Substitutions in a minibinder against a Tenacibaculum lipocalin-like protein

The target is a lipocalin-like domain-containing protein from Tenacibaculum.

Target sequence: MKRVIILLFLMLGTTSLSYSQELKTLVSGKWFVDSMKIGDEKFEFSDGKNWLELSPDGRYQVMMSNKEESGTWKLIAGAKELEFDNESFEENLKIEKITETMLLVSARNKETIYTMWLKK

Starting sequence of the 90-residue minibinder: DEEEEEGGGSSGERKARLRRKIKKAMKALRVLFDNMDNDEDKEEIRRMMEEIMEMAEEAESEEELEEVFEAALDLIMLIFFLLPFKRRRQ

All structures and binding effects described here come from computational prediction rather than measurement.

The first variant combines D1S and K86A, which likely have no effect on binding according to the model. Binder position 1 makes no lasting contact as either aspartate or serine. The binder's Lys86 only grazes target Glu69, Asn86 and Ser88, so alanine presumably gives up little in losing them. The starting design remains the parent, the design on which the next variant is built.

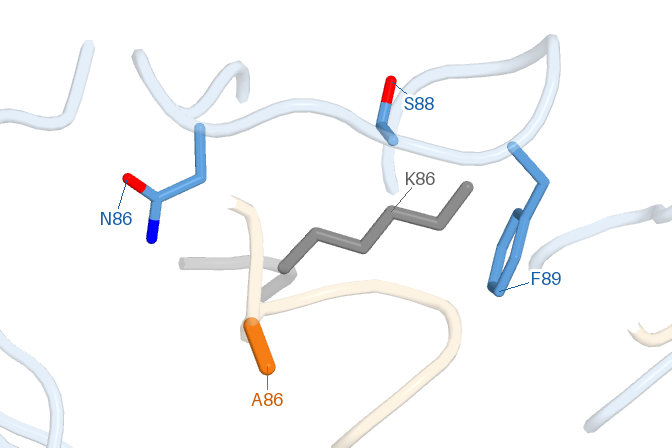
K86A near target Asn86, Ser88 and Phe89, with the old side chain in gray, the new one in orange and target residues in blue. These views use one predicted model apiece and draw its polar contacts as dashes; the text counts only contacts that most of the models share.

After L73H and F80K, the predicted affinity is far lower, and the parent is kept. In the parent's third helix, Leu73 rests against target Phe43 and Phe45, while Phe80 lies among target Met36, Met64, Tyr114 and Met116. The variant cannot be placed reliably, so its contacts are unknown. Burying a charged lysine among these largely nonpolar side chains is a plausible cost, although the histidine may contribute.

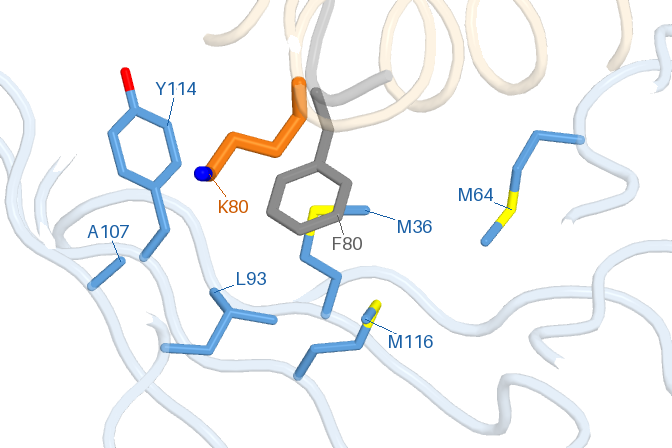
F80K with target Met36, Met64, Tyr114 and Met116.

With F80L and K86R, the modelled binder appears to bind less tightly, and neither substitution is retained. Leu80 keeps target Met36 and Tyr114 and reaches Asn109, but loses Met64 and Met116, while binder Arg86 finds no stable partner. The binder moves, and its Val31 and Leu32 separate from target Thr112 and Tyr114, respectively. Leucine may be too small to fill the space occupied by the ring.

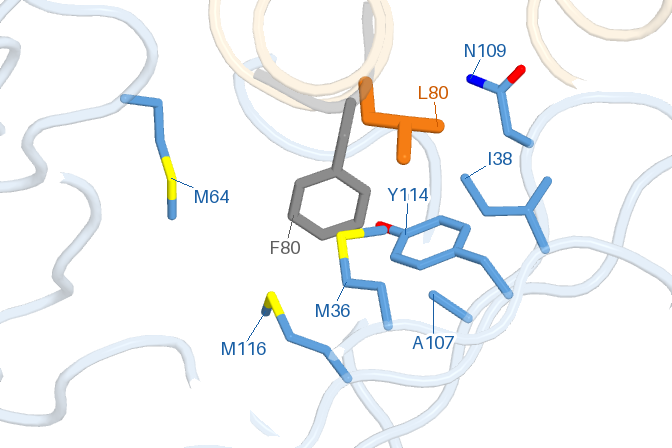
F80L with target Met36, Met64, Asn109, Tyr114 and Met116.

Set against the parent, the L32W and N35E variant is predicted to bind more weakly and is dropped. In the binder's first helix, Trp32 keeps the leucine's contacts with target Ile38 and Tyr114 and adds Met36. Binder Glu35 preserves the hydrogen bonds to target Lys110 and Thr112 and adds one to Asn109. These contacts do not explain the decline, though the added bulk or charge may carry a cost.

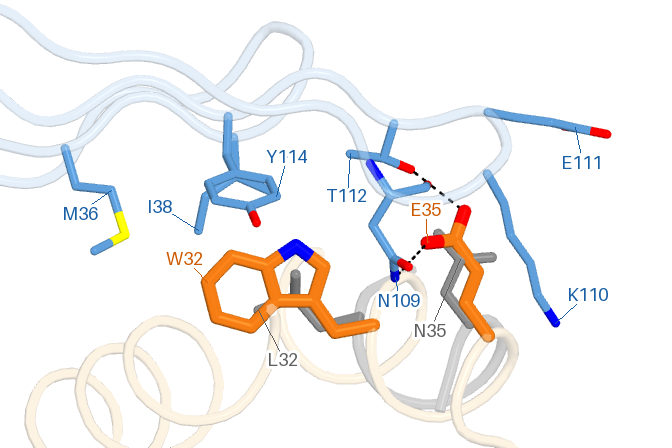
L32W and N35E with target Met36, Ile38, Asn109, Lys110, Thr112 and Tyr114.

The variant carrying K24R and N35Q is classed by the model as affinity-lowering and is also discarded. Arg24 turns the lysine's contact with target Glu41 into a salt bridge, and Gln35 adds a hydrogen bond to target Tyr114. Elsewhere, binder Phe85 exchanges target Tyr60 and Val62 for Phe89. This altered seating of the ring may outweigh the polar gains, but it cannot be assigned to either substitution.

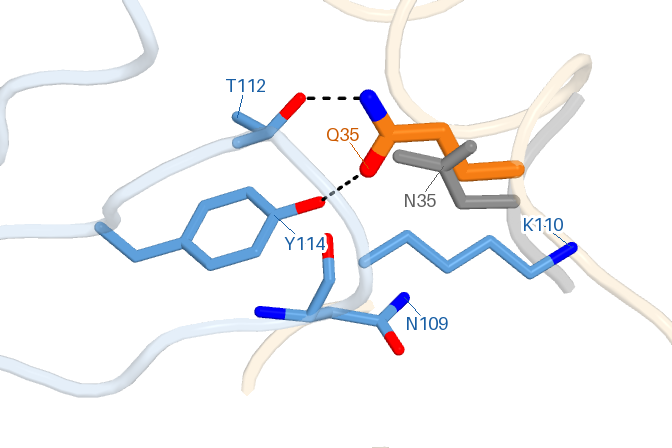
N35Q with target Asn109, Lys110, Thr112 and Tyr114.

According to the model, L32M together with F81Y likely enhances binding, and this variant becomes the parent. Both residues keep their predecessors' partners: Met32 lies against target Ile38 and Tyr114, and Tyr81 against target Met64, Lys67 and Glu69. Binder Ala25 now meets target Phe43, and binder Arg87 forms salt bridges with target Glu69 and Asp85. A flexible methionine may settle more easily, and a tyrosine hydroxyl may suit the charged surroundings, but their contributions cannot be separated.

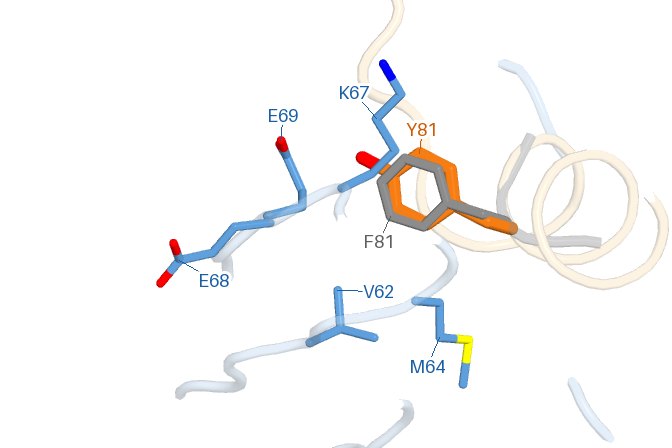
F81Y with target Met64, Lys67, Glu68 and Glu69.

After E4F and M32N, the computed affinity is lower, so the parent stands. Binder position 4 has no persistent partner before or after. Asn32 hydrogen-bonds to target Tyr114 but gives up Ile38, and the binder changes position, its Phe85 losing target Leu52. A short polar side chain seems a poor replacement for the methionine's hydrophobic contact.

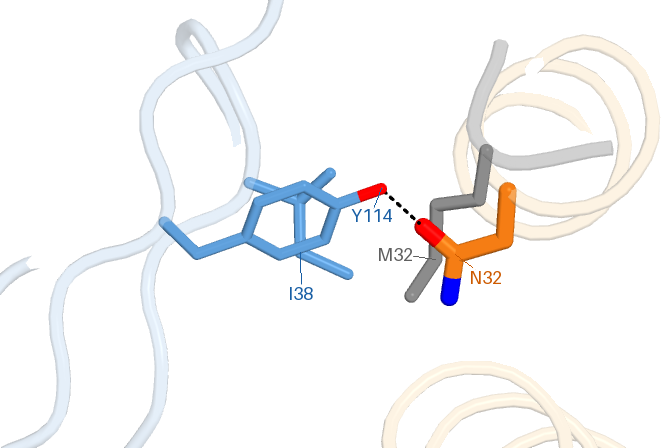
M32N with target Ile38 and Tyr114.

With M32F and F85V, the binder is predicted to hold the target far less tightly, and the pair is rejected. The parent's Phe85 occupies a hydrophobic cluster formed by target Leu52, Tyr60, Val62, Met64 and Phe84. In the repositioned variant, Val85 meets only target Glu87, while Phe32 keeps target Tyr114 without Ile38. Vacating the cluster is probably the larger cost, since valine has much less reach than phenylalanine.

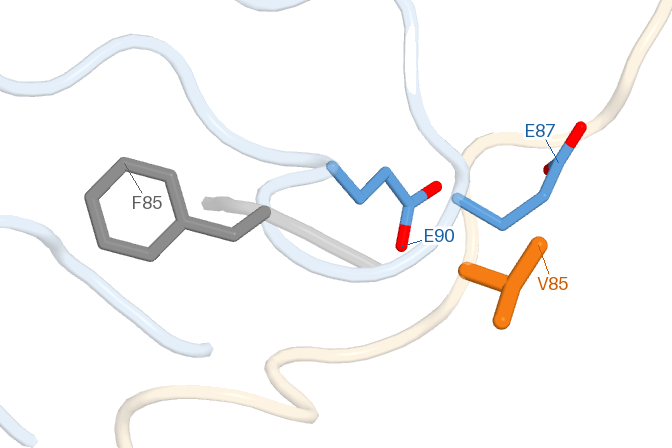
F85V near target Glu87 and Glu90, with the old binder superimposed on the new pose.

Compared with the parent, the P84K and R87K variant is predicted to bind more tightly, and it becomes the new parent. Lys84 keeps the proline's backbone hydrogen bond to target Asn86, adds one to Ser88, and lies against Phe89 and Leu93. Binder Lys87 retains the salt bridge to target Asp85, touches Glu69 without bridging to it, and hydrogen-bonds to the backbone of Ser70. Binder Phe80 also gains target Phe89. Removing the proline may let the end of the helix fit this target loop better, although neither substitution is tested alone.

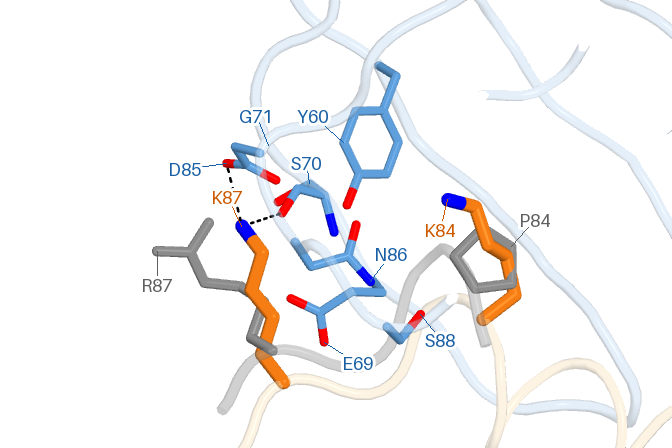
P84K and R87K with target Glu69, Ser70, Asp85, Asn86 and Ser88.

The D34Y and N35F variant is classed as affinity-preserving in the prediction and is not carried forward. Tyr34 loses the aspartate's marginal contact with target Lys110. Binder Phe35 gives up hydrogen bonds to target Thr112 and Tyr114 and leans on Lys110 and Glu111, which suggests that those bonds are dispensable or that the new packing compensates.

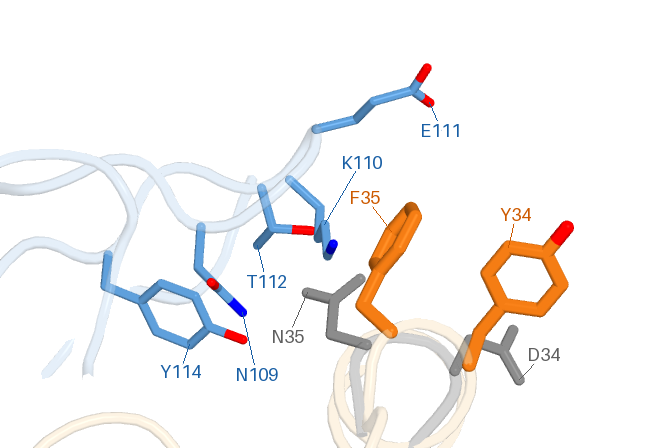
D34Y and N35F with target Lys110, Glu111, Thr112 and Tyr114.

The model indicates that D34L with K86E likely leaves binding unchanged, and the parent is kept. Leu34 brushes target Lys110 as the aspartate does, and Glu86, replacing an unengaged lysine, only skims target Glu69 and Asn86. Both positions seem too peripheral for their charge to matter much.

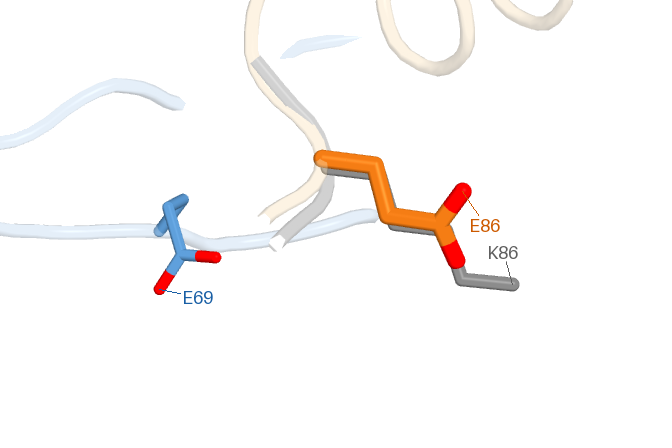
K86E beside target Glu69.

After L73N and K86T, the expected affinity is about the same, and neither is adopted. Asn73 loses target Phe43 but keeps Phe45 and hydrogen-bonds to the backbone of Glu44. Binder Thr86 gains a backbone hydrogen bond to target Asn86, while binder Asp74 loses its bonds to target Ser65. The gains and losses may cancel, with a polar residue tolerated at position 73 because it finds a partner.

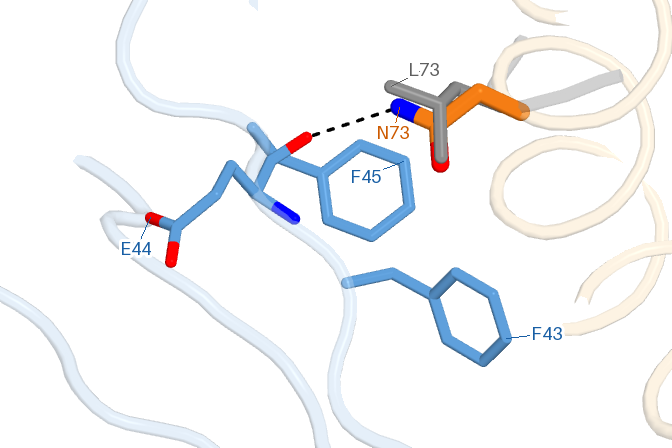
L73N with target Phe43, Glu44 and Phe45.

With M77H and F85M, the binder appears in the model to bind far less tightly, so the parent stays. His77 retains the methionine's contacts with target Phe45, Asn50, Met64 and Ser65 and adds a hydrogen bond to Asn50. Binder Met85, however, reaches only Val62 of the target's hydrophobic cluster. Hydrophobicity alone seems insufficient without the ring's shape, though partly burying a histidine could add to the penalty.

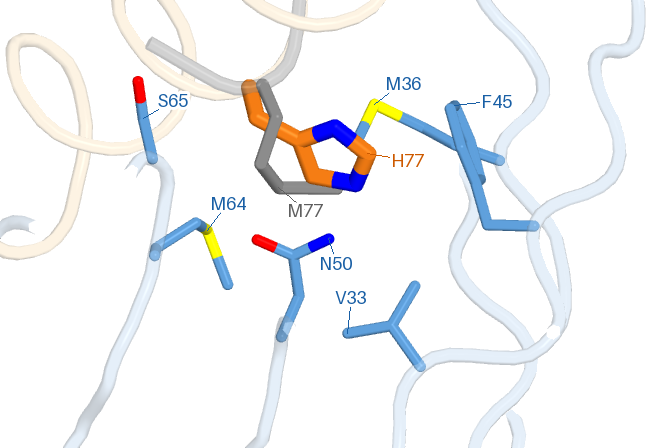
M77H with target Phe45, Asn50, Met64 and Ser65.

Relative to the parent, the L73A and Y81Q variant is computed to bind more weakly and is set aside. Ala73 keeps target Phe45 but loses Phe43. Binder Gln81 still meets target Met64, and hydrogen-bonds to the backbone of Lys67 in place of Glu68, but lacks the tyrosine's packing along Lys67 and Glu69. Both substitutions remove nonpolar surface, and either could account for the result.

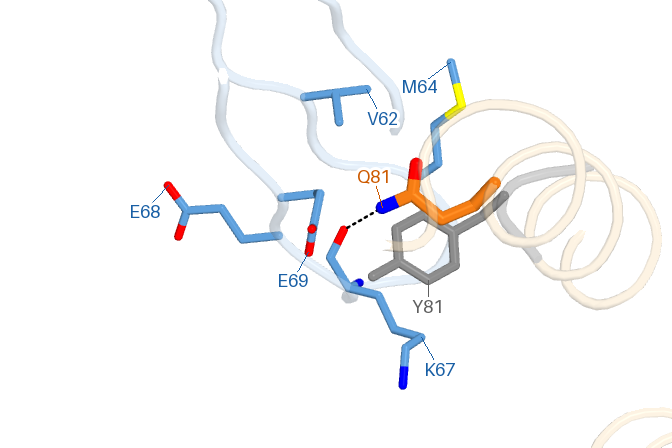
Y81Q with target Met64, Lys67, Glu68 and Glu69.

The K24H and D37E variant is predicted to be affinity-preserving, which leaves the parent in place. His24 stays against target Glu41 and adds a hydrogen bond to it, while Glu37 maintains the aspartate's salt bridge to target Lys110 with some added packing. Each residue keeps the same partner, consistent with a neutral exchange.

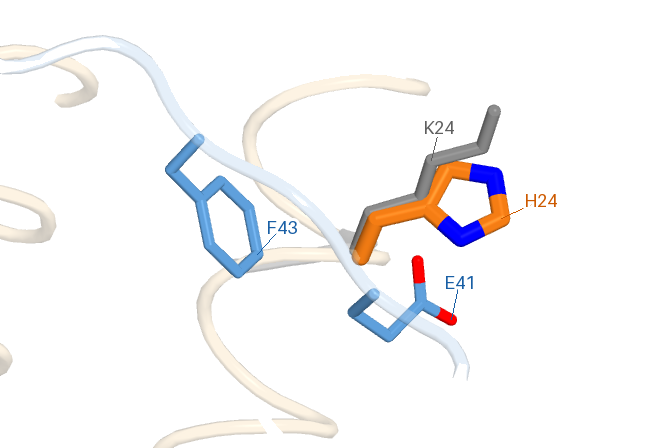
K24H with target Glu41 and Phe43.

By the model's account, K24S with F85R likely diminishes binding, and the pair is not kept. Ser24 hydrogen-bonds to target Glu41 and touches Phe43. Binder Arg85 leaves the hydrophobic cluster for a salt bridge with target Glu69, and binder Asp74 and Tyr81 lose their hydrogen bonds to target Ser65 and Glu68, respectively. The new ion pair probably cannot repay the loss of a buried ring.

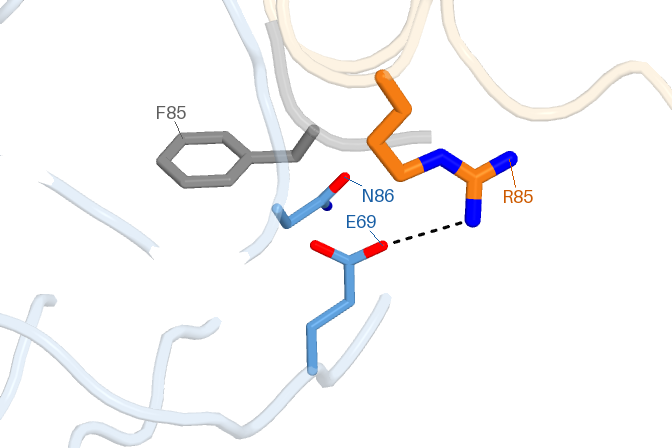
F85R near target Glu69 and Asn86, with the old binder superimposed on the new pose.

After A28S and K84I, the modelled affinity is essentially unchanged, and the parent is retained. Ser28 keeps the alanine's contact with target Phe43 and adds Ile38. Binder Ile84 loses the backbone bond to target Ser88 but preserves that to Asn86, along with the packing against Phe89 and Leu93. This suggests that the hydrocarbon portion of Lys84 matters more than its charge.

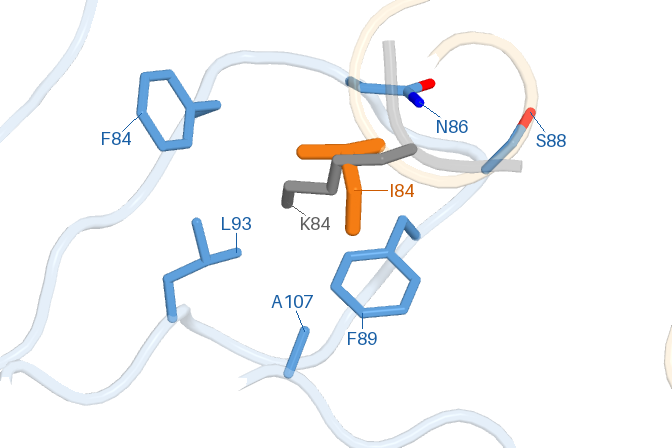
K84I with target Asn86, Ser88, Phe89 and Leu93.

With K24D and K87R, the binder is expected to bind about as tightly, and neither is taken forward. Asp24 touches target Phe43 and brings a like charge close to Glu41. Binder Arg87 keeps the lysine's contacts and restores the salt bridge to target Glu69. Either both effects are minor, or the attraction offsets the repulsion.

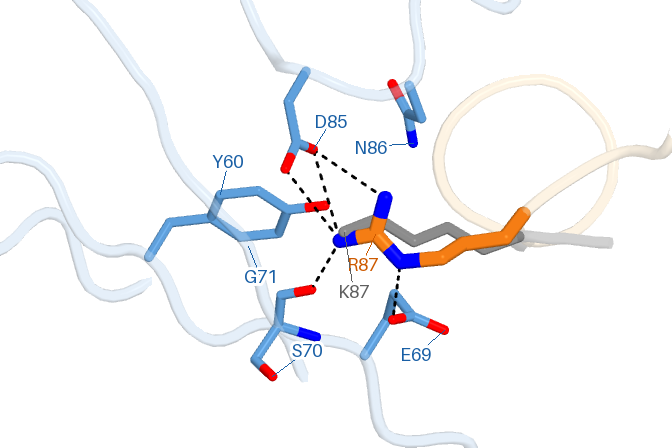
K87R with target Glu69, Ser70 and Asp85.

The N35T and L78M variant and the parent are predicted to bind about equally, so the parent stands. Thr35 stays against target Lys110 without the hydrogen bonds to Thr112 and Tyr114, again suggesting that these are not essential. Binder Met78 covers target Ser65 and Lys67 as the similarly sized leucine does.

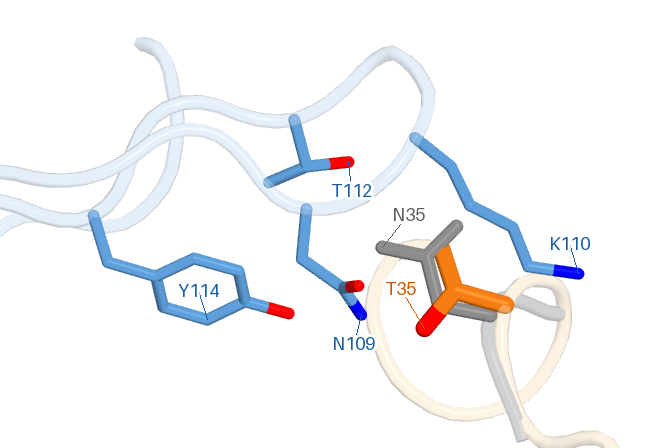
N35T with target Lys110, Thr112 and Tyr114.

The best design overall carries L32M, F81Y, P84K and R87K. Its interface is modelled with confidence, and it is predicted to bind far better than the starting design.

Final sequence: DEEEEEGGGSSGERKARLRRKIKKAMKALRVMFDNMDNDEDKEEIRRMMEEIMEMAEEAESEEELEEVFEAALDLIMLIFYLLKFKKRRQ

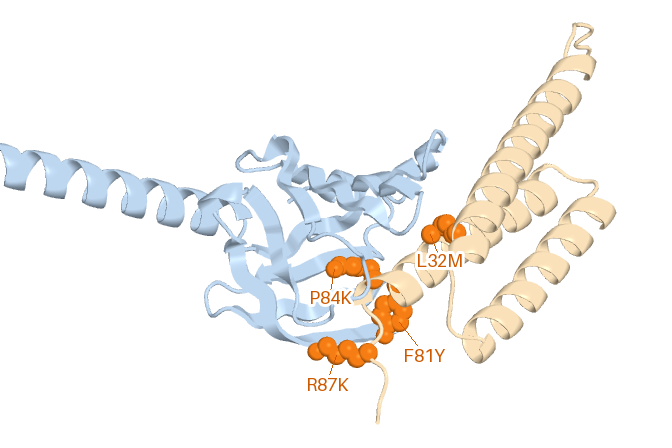
The final complex, with the target in pale blue, the binder in pale orange and the side chains changed from the start as orange spheres.

The predictions favor a binder whose third helix lays large nonpolar side chains across the target's strands, although the paired substitutions make each positional preference an inference. The clearest is for Phe85 in the cluster of target Leu52, Tyr60, Val62, Met64 and Phe84, followed by binder Phe80 among the target's methionines and Tyr114. Binder Tyr81 supplies a ring along target Lys67 and Glu69, and binder Leu73, Ile76 and Met77 cover the surface around target Phe43 and Phe45. Near the end of this helix, the model favors lysine or isoleucine at position 84, against target Phe89 and Leu93, and accepts either lysine or arginine at 87, beside target Asp85.

In the binder's first helix, the predictions favor a flexible hydrophobic residue such as Met32 against target Ile38 and Tyr114. Binder positions 24, 34 and 86 tolerate varied chemistry, and 35 accepts phenylalanine or threonine, although variants with glutamate or glutamine there fare worse. The predictions argue against replacing the rings at 80, 81 and 85 with nonaromatic side chains, against bulky aromatic or short polar residues at 32, and against trading the central hydrophobic contacts for additional hydrogen bonds or salt bridges.